# Refining a minibinder against a Spirosoma DUF2846 protein

The starting design is an 85-residue minibinder with an N-terminal loop and three helices, modelled against a DUF2846 domain-containing protein from Spirosoma.

Target sequence: MATRNAVRSLRNLFVVSLAISALTSACKQSGSSEPEIDPREQYVGTYVGGYQSIIRFGGAELKPESGTISVGVSKGSNPKEIYIDVAANRPYKVTAELNGSNFTVIDRNKDQIFVQGTTFDGDYKATGVFDQNQIAIATTTESLQGGTLISRSESITGTKK

Starting design: HFELSDNLTKEEEREAAYAIASFLIAYRLLKLIDKGAKADDLEKELYEILDEFFADFPQYPEARKKLEKKYLKILKEYRKELEAQ

Computed backbone of the complex, before any changes:
């Protein structure tokens, strides 16, 4: 049976992310003669917003969890990388690789899903996008346990302070 | 605190609760067996899971009873296997 509300909730958050378009300043007449700047600098800062987290247990969807969240973005040690500090109930920091305004988390591939006092180890993936002063992040964690897929999908959005 | 999606019918909610509870019981009991737990410890854990889980679904006492019966039968068989060694 299809899980009706989980799909709608995730699609709503991704629709917001899809409305984000790359801002180009390439039409500046003197752009080619401007001093070279670090393209990551435009994204550095603290973003405040909300998250929604949905756990699915096989075909069953748990009630979405939502709340407020703060995300810090800073320059990574490599020129194409940024650090993303998520200030959530369980704060964490990841490194992401930029490609234009899009990014992919590269240094975390495992996470845990908690269901009623039980912990499931899973495979983690996360991607995101910047648009002007906004950030959007989508994460998934998947745990396959004896033919049953347990998953957590998380959507984070924020506006730079 | 444990809740299922608001969009489920009562029947869908009951079936999902039953399936999730059954899986959690099996998963946690098997992990205890792997650690050498005895049948009495497994029975204690079974009732802890049932009480904890169905505190959030008091409207489905028959689902709780079915799971209790199912896993007590499994534990009875496990006790017999231990005695045969």
């Amino acid at each position: 049976m299809a899980t009706r509300n989980a799909v709608r909730s995730l699609r709503n958050l991704f629709v917001v992310s899809l409305a984000i378009s790359a801002l180009t300043s390439a039409c500046k007449q003197s752009g080619s003669s401007e001093p070279e700047i670090d393209p990551r600098e435009q994204y550095v800062g603290t973003y405040v917003g909300g998250y929604q987290s949905i756990i699915r247990f096989g075909g069953a969807e748990l009630k979405p969890e939502s709340g407020t969240i703060s995300v810090g973005v800073s320059k990574g040690s490599n020129p194409k990388e940024i650090y993303i500090d998520v200030a959530a109930n369980r704060p964490y920091k990841v490194t992401a690789e930029l490609n234009g305004s899009n990014f992919t988390v590269i240094d975390r591939n495992k996470d845990q899903i908690f269901v009623q006092g039980t912990t499931f180890d899973g495979d983690y993936k996360a991607t995101g996008v910047f648009d002007q002063n906004q950030i959007a992040i989508a994460t998934t964690t998947e745990s396959l346990q004896g033919g049953t897929l347990i998953s957590r999908s998380e959507s984070i959005t924020g506006t730079k302070k | 605190h444990f809740e299922l999606s608001d969009n489920l019918t009562k029947e869908e909610e009951r079936e999902a609760a039953y399936a999730i509870a059954s899986f959690l019981i099996a998963y946690r009991l098997l992990k205890l067996i792997d650690k050498g737990a005895k049948a009495d410890d497994l029975e204690k854990e079974l009732y802890e899971i049932l009480d904890e889980f169905f505190a959030d679904f008091p409207q489905y006492p028959e689902a709780r009873k079915k799971l209790e019966k199912k896993y007590l039968k499994i534990l009875k068989e496990y006790r017999k296997e231990l005695e045969a060694q």

The binder's loop runs alongside a target loop, with E3 and S5 making backbone hydrogen bonds to target K63 and E61, respectively. On helix 1, I20, F23, L24, Y27 and R28 cover a strand surface formed by target F57, T118, F120, T148 and I150. On helix 2, E52 and F53 meet target Q116.

Every structure and binding effect described here is a computational prediction, not a measurement. Each round mutates the parent sequence, meaning the best binder so far.

## Round 1: F23Y+F53E

The F23Y+F53E substitutions reduce predicted affinity for the target. In the parent sequence, F23 nestles among target F57, F120, T148 and I150, while F53 rests on target Q116. Adding polarity at these packing sites may be costly, but the variant cannot be placed reliably. The starting design is kept.

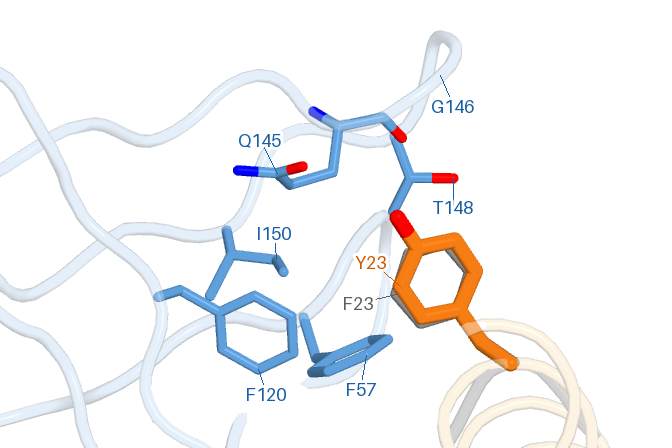
F23Y overlaid on the earlier pose near target F57, F120, T148 and I150, with the old side chain gray, the new one orange and target residues blue. These views use one predicted model apiece and draw its polar contacts as dashes; the text counts only contacts that most of the models share.

## Round 2: S5W+R28Y

With S5W+R28Y, the binder is predicted to bind less avidly. Binder S5 lies against target E61, and R28 against target T118. Bulky rings may fit these sites poorly, although the variant has no dependable pose to confirm it. Neither mutation is retained.

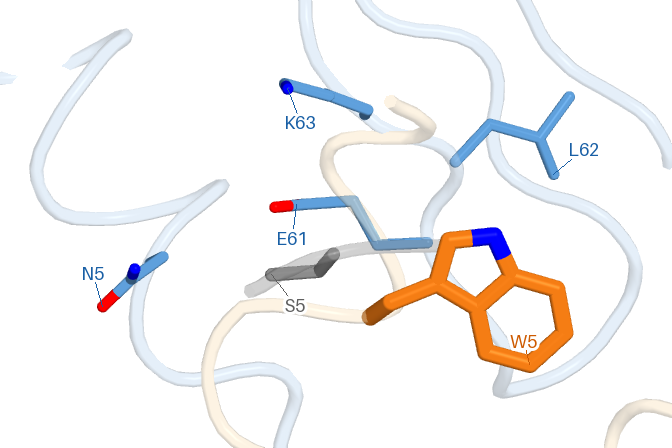
S5W overlaid on the earlier pose beside target E61, L62 and K63.

## Round 3: L8M+A63L

One would expect the L8M+A63L variant to bind more tightly than the parent sequence. Binder L8 has no lasting target contact, whereas the longer, flexible M8 reaches target A60. Position 63, in helix 3, stays off the interface, so any effect there is presumably indirect. Both mutations are carried forward.

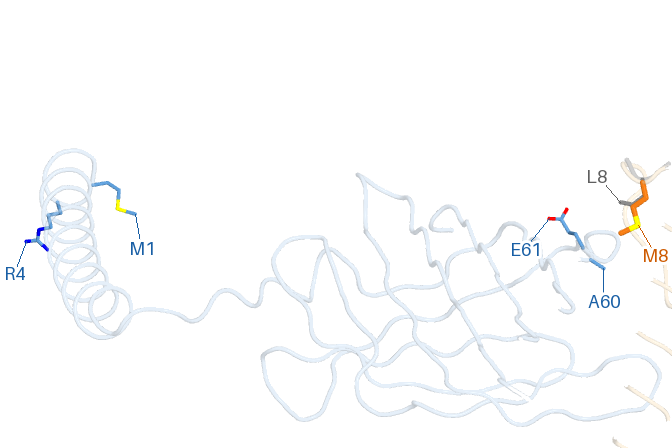
L8M near target R4, A60 and E61.

## Round 4: L4F+D56S

In this model, L4F+D56S appears to leave the binder better at binding the target. Where L4 meets only target L62, the F4 ring spans target A60 and L62. Binder M8 leaves target A60, and S56 merely grazes target Q116, to which D56 was hydrogen-bonded. Broader nonpolar packing may outweigh these losses. Both mutations join the parent sequence.

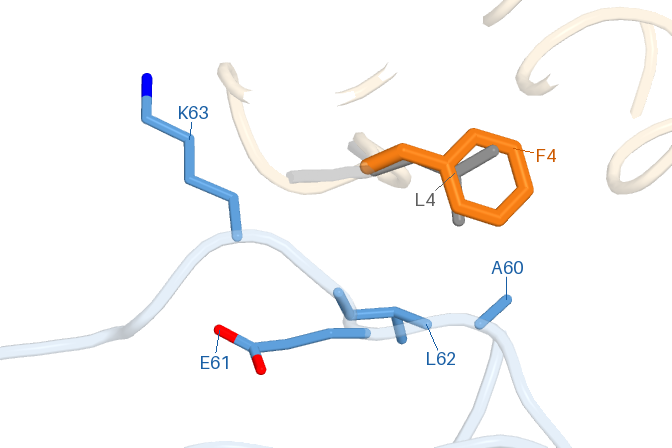
L4F beside target A60, E61, L62 and K63.

## Round 5: F4Y+S5L

The F4Y+S5L substitutions sharply reduce computed affinity and are discarded. They add a hydroxyl to the ring lying on target A60 and L62, and enlarge the serine paired with target E61. Either could disturb the pairing of the loops, but no trustworthy pose emerges.

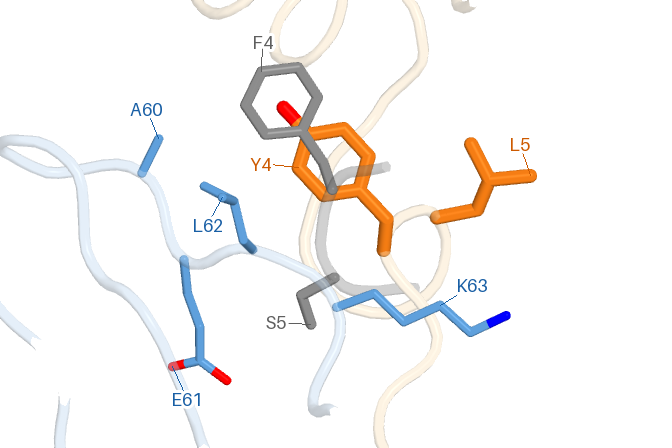
F4Y+S5L overlaid on the earlier pose along target A60 to K63.

## Round 6: F2I+Y27L

With F2I+Y27L, the binder is predicted to bind far less avidly, so the parent sequence stands. There, F2 covers target L62, V115 and Q116, and Y27 covers target T118 and F120. Smaller aliphatic side chains may cover these surfaces poorly, though the variant's placement is uncertain.

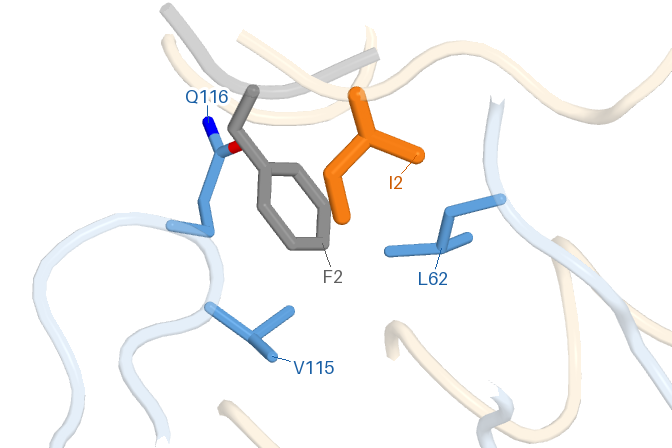
F2I near target L62, V115 and Q116.

## Round 7: F2Y+A16V

One would expect the F2Y+A16V variant to bind much more weakly, and it is set aside. A hydroxyl may be unwelcome near nonpolar target L62 and V115, and valine may crowd the spot where binder A16 skims target A60. Without a reliable pose, both explanations remain conjecture.

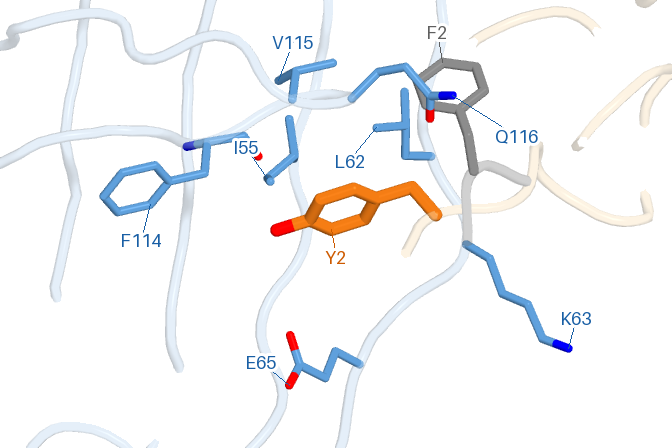
F2Y overlaid on the earlier pose near target L62, V115 and Q116.

## Round 8: A16L+S56V

In this model, A16L+S56V appears to leave the binder worse at binding. L16 presses on target A60, which alanine only brushed, but binder F4 and S5 lose their packing on target A60 and E61. The larger residue may displace the binder's loop. V56, like serine, scarcely reaches target Q116. The pair is dropped.

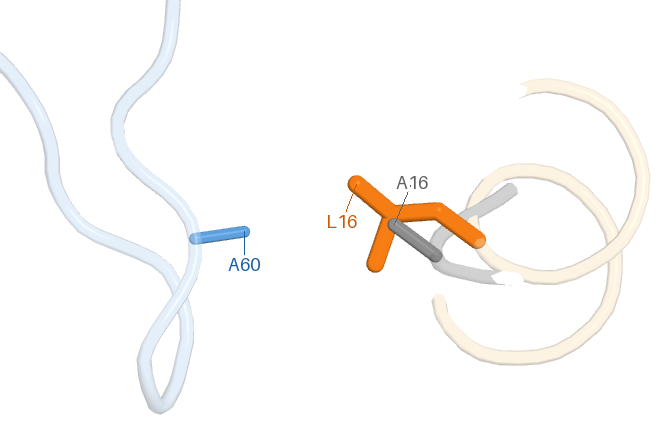
A16L beside target A60.

## Round 9: E3M+F23I

The E3M+F23I substitutions lower predicted affinity and are not kept. M3 preserves the backbone bond to target K63 but cannot form the salt bridge. I23 retains target F57 and T148 while losing F120 and I150. The pose shifts, with binder Y27 gaining target T119 and Q145 and binder L24 leaving target F57. Lost charge pairing and reduced ring coverage are both plausible causes.

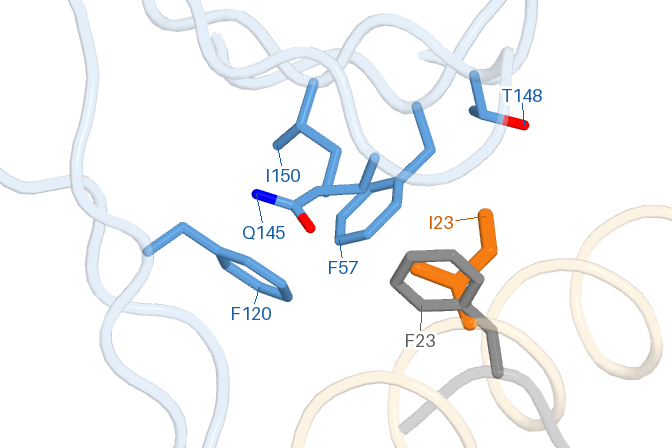
F23I among target F57, F120, T148 and I150.

## Round 10: F2M+N7G

With F2M+N7G, the modelled binder may well bind more avidly. M2 keeps the contacts with target L62 and Q116 but gives up V115. G7 brushes target R4, where N7 had no stable contact, and binder E52 loses its backbone hydrogen bond to target Q116. These contacts do not explain the gain, though a more flexible loop might settle more easily. Both mutations are adopted.

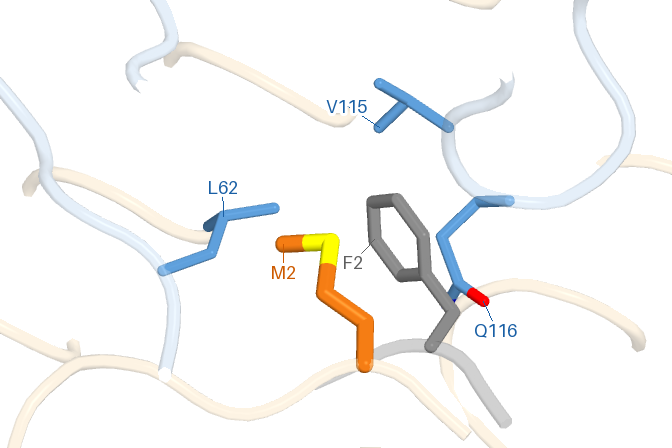
F2M near target L62, V115 and Q116.

## Round 11: M2L+M8L

One would expect the M2L+M8L variant to bind more weakly. L2 holds target L62 but loses Q116, and L8 loses methionine's faint contact with target N5 and E61. The binder shifts, and new hydrogen bonds from its S5 and E52 apparently fail to compensate. Methionine's reach may matter, and both methionines stay.

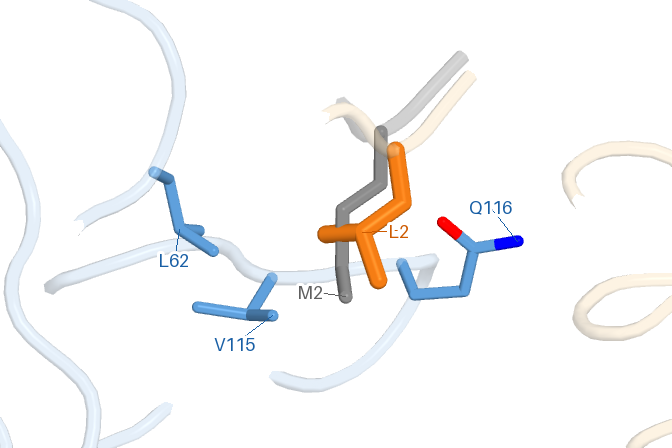
M2L near target L62, V115 and Q116.

## Round 12: I49V+E52I

In this model, I49V+E52I appears to improve binding. E52 only skims target Q116 and G117, whereas I52 packs against Q116, and binder R28 gains a hydrogen bond to the backbone of target G117. Position 49 makes no steady target contact before or after. A closer fit to this target loop may explain the gain, and both mutations enter the parent sequence.

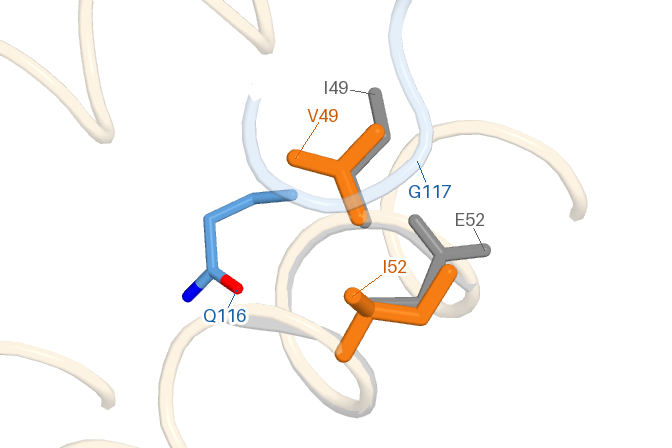
E52I+I49V near target Q116 and G117, with the old binder overlaid on the new pose.

## Round 13: E3D+A16M

The E3D+A16M substitutions reduce computed affinity. D3 keeps its charge and backbone bond but loses the salt bridge to target K63, probably because aspartate is shorter. M16 sits more firmly than alanine on target A60, and binder S5 gains hydrogen bonds to target E61 and L62, seemingly without making up the difference. The parent sequence is unchanged.

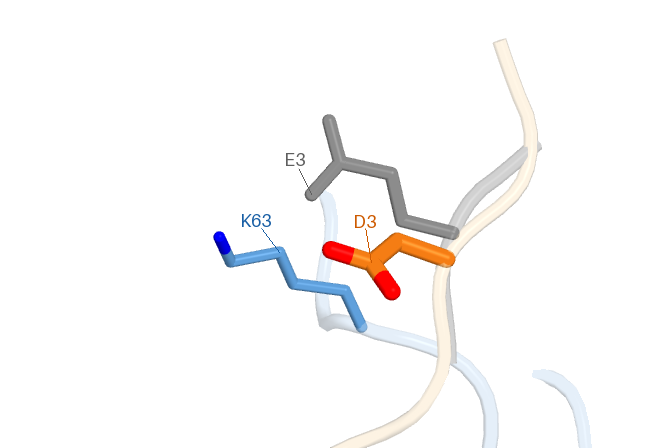
E3D beside target K63.

## Round 14: M2I+I74K

With M2I+I74K, the binder is predicted to bind far less avidly. In the parent sequence, I74 of helix 3 lies against A6, S9 and L10 of a target helix. Lysine loses this patch, probably because its charge suits the largely nonpolar surface poorly. I2 loses target L62, the pose shifts, and binder R28 and F53 lose contacts with target G117 and Q116. Neither mutation is kept.

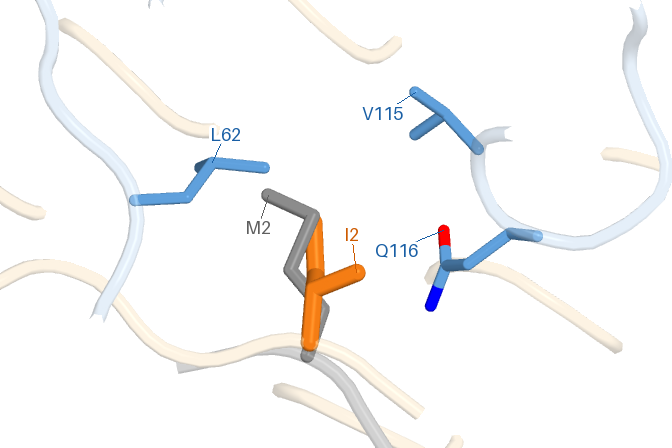
M2I near target L62, V115 and Q116, with the old binder overlaid on the new pose.

## Round 15: M2F+F4L

One would expect the M2F+F4L variant to bind much more weakly. Both mutations restore starting residues: F2 regains target V115, L4 loses target A60, and the binder shifts. A ring seems more useful at position 4 than at position 2, although the effects cannot be separated. M2 and F4 remain.

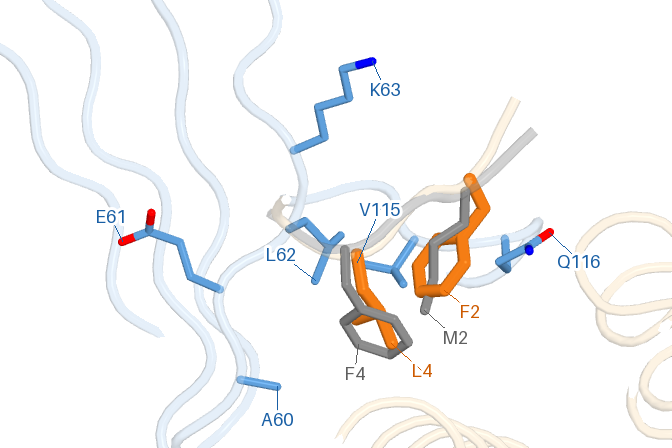
M2F+F4L near target A60, L62, V115 and Q116.

## Round 16: F4I+I74T

In this model, F4I+I74T appears to leave the binder far worse at binding. I4 only grazes the target loop that F4 covers, and the smaller, polar T74 loses the target helix. In the altered pose, binder S5 loses a hydrogen bond to target E61, and F23 loses target Q145. Weakening separate anchors together may explain the large drop, and the variant is discarded.

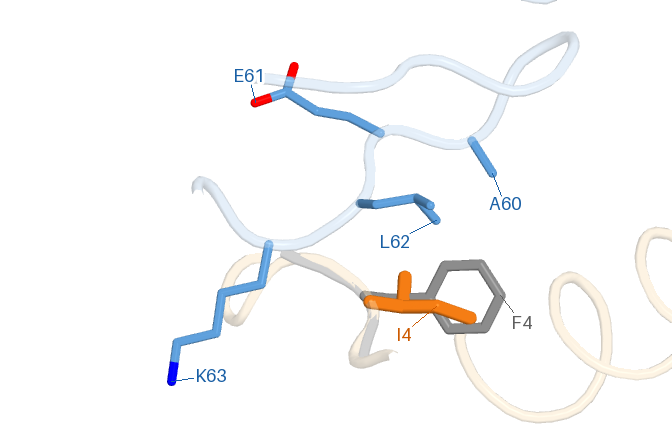
F4I beside target A60, E61, L62 and K63.

## Round 17: A16G+F23Y

The A16G+F23Y substitutions greatly reduce predicted affinity. Y23 gains a hydrogen bond to the backbone of target Q145 but loses packing on target F14, Q145 and I150, suggesting that the site accommodates a hydroxyl poorly. G16 loses the light touch on target A60 and may destabilize helix 1. The parent sequence is retained.

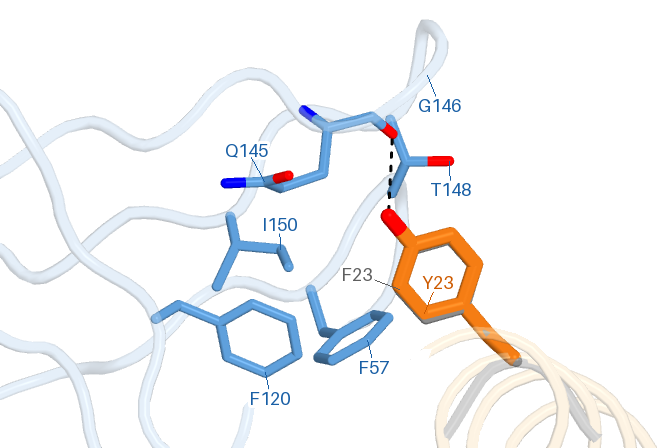
F23Y near target F57, F120, Q145 and I150, with the old binder overlaid on the new pose.

## Round 18: F4L+I74E

With F4L+I74E, the binder is expected to bind less avidly. L4 keeps target L62 but loses A60, and E74 gives up target A6, S9 and L10. Glutamate thus behaves like lysine and threonine, consistent with a need for a nonpolar residue here. Neither mutation is adopted.

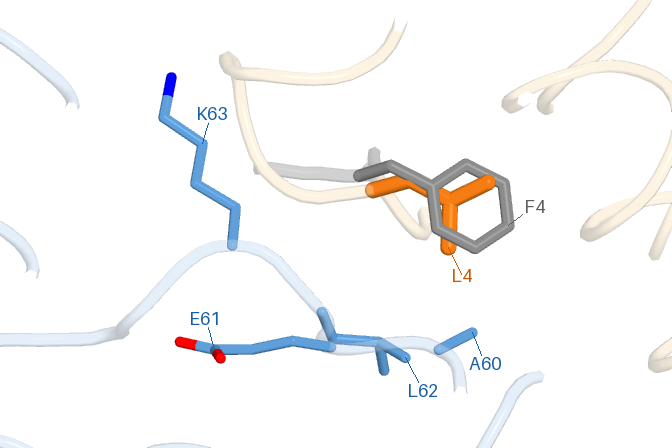
F4L beside target A60 and L62, with the old binder overlaid on the new pose.

## The final design: F2M+L4F+N7G+L8M+I49V+E52I+D56S+A63L

The best design is the round 12 sequence, which also carries the mutations of rounds 3, 4 and 10. It is predicted to bind far better than the start, with a confidently modelled interface.

Final design: HMEFSDGMTKEEEREAAYAIASFLIAYRLLKLIDKGAKADDLEKELYEVLDIFFASFPQYPELRKKLEKKYLKILKEYRKELEAQ

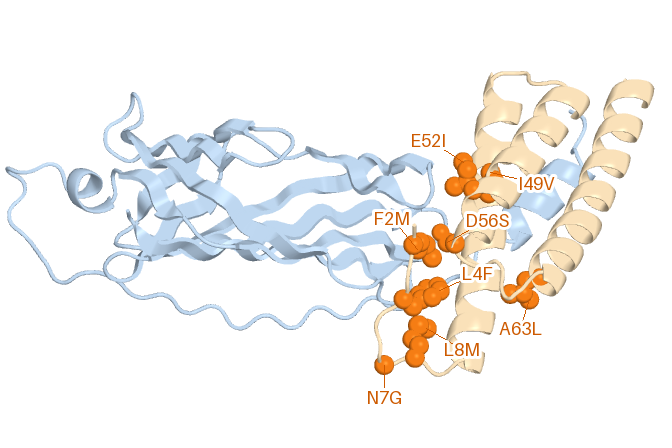
The whole final complex, with the target pale blue, the binder pale orange and side chains that differ from the start as orange spheres.

## What this target wants from a binder

Because every round changes two residues, preferences at single positions are inferences.

Along target A60 to K63, the predictions favor a binder loop paired through the backbones of positions 3 and 5. It carries a flexible methionine at 2, a glutamate at 3 long enough to form a salt bridge with target K63, a phenylalanine at 4 spanning target A60 and L62, and a small serine at 5. Nearby, alanine is preferred at 16.

Over target F57, F120 and I150, they favor a hydrophobic helix face of binder I20, F23, L24 and Y27, centered on the phenylalanine. Binder R28 adds hydrogen bonds to target G117 and T118, while nonpolar I52 and F53 lie against target Q116. The target's N-terminal helix calls for further hydrophobic packing, supplied by binder L29, L30, I33, Y71, I74 and Y78.

The predictions disfavor variants with tyrosine at binder positions 2, 4 or 23, leucine or isoleucine at 2 or 4, bulk at 5 or 16, a lost salt bridge at 3, or a polar or charged residue at 74. An added hydrogen bond is no assurance of better predicted binding when existing packing is lost along the way.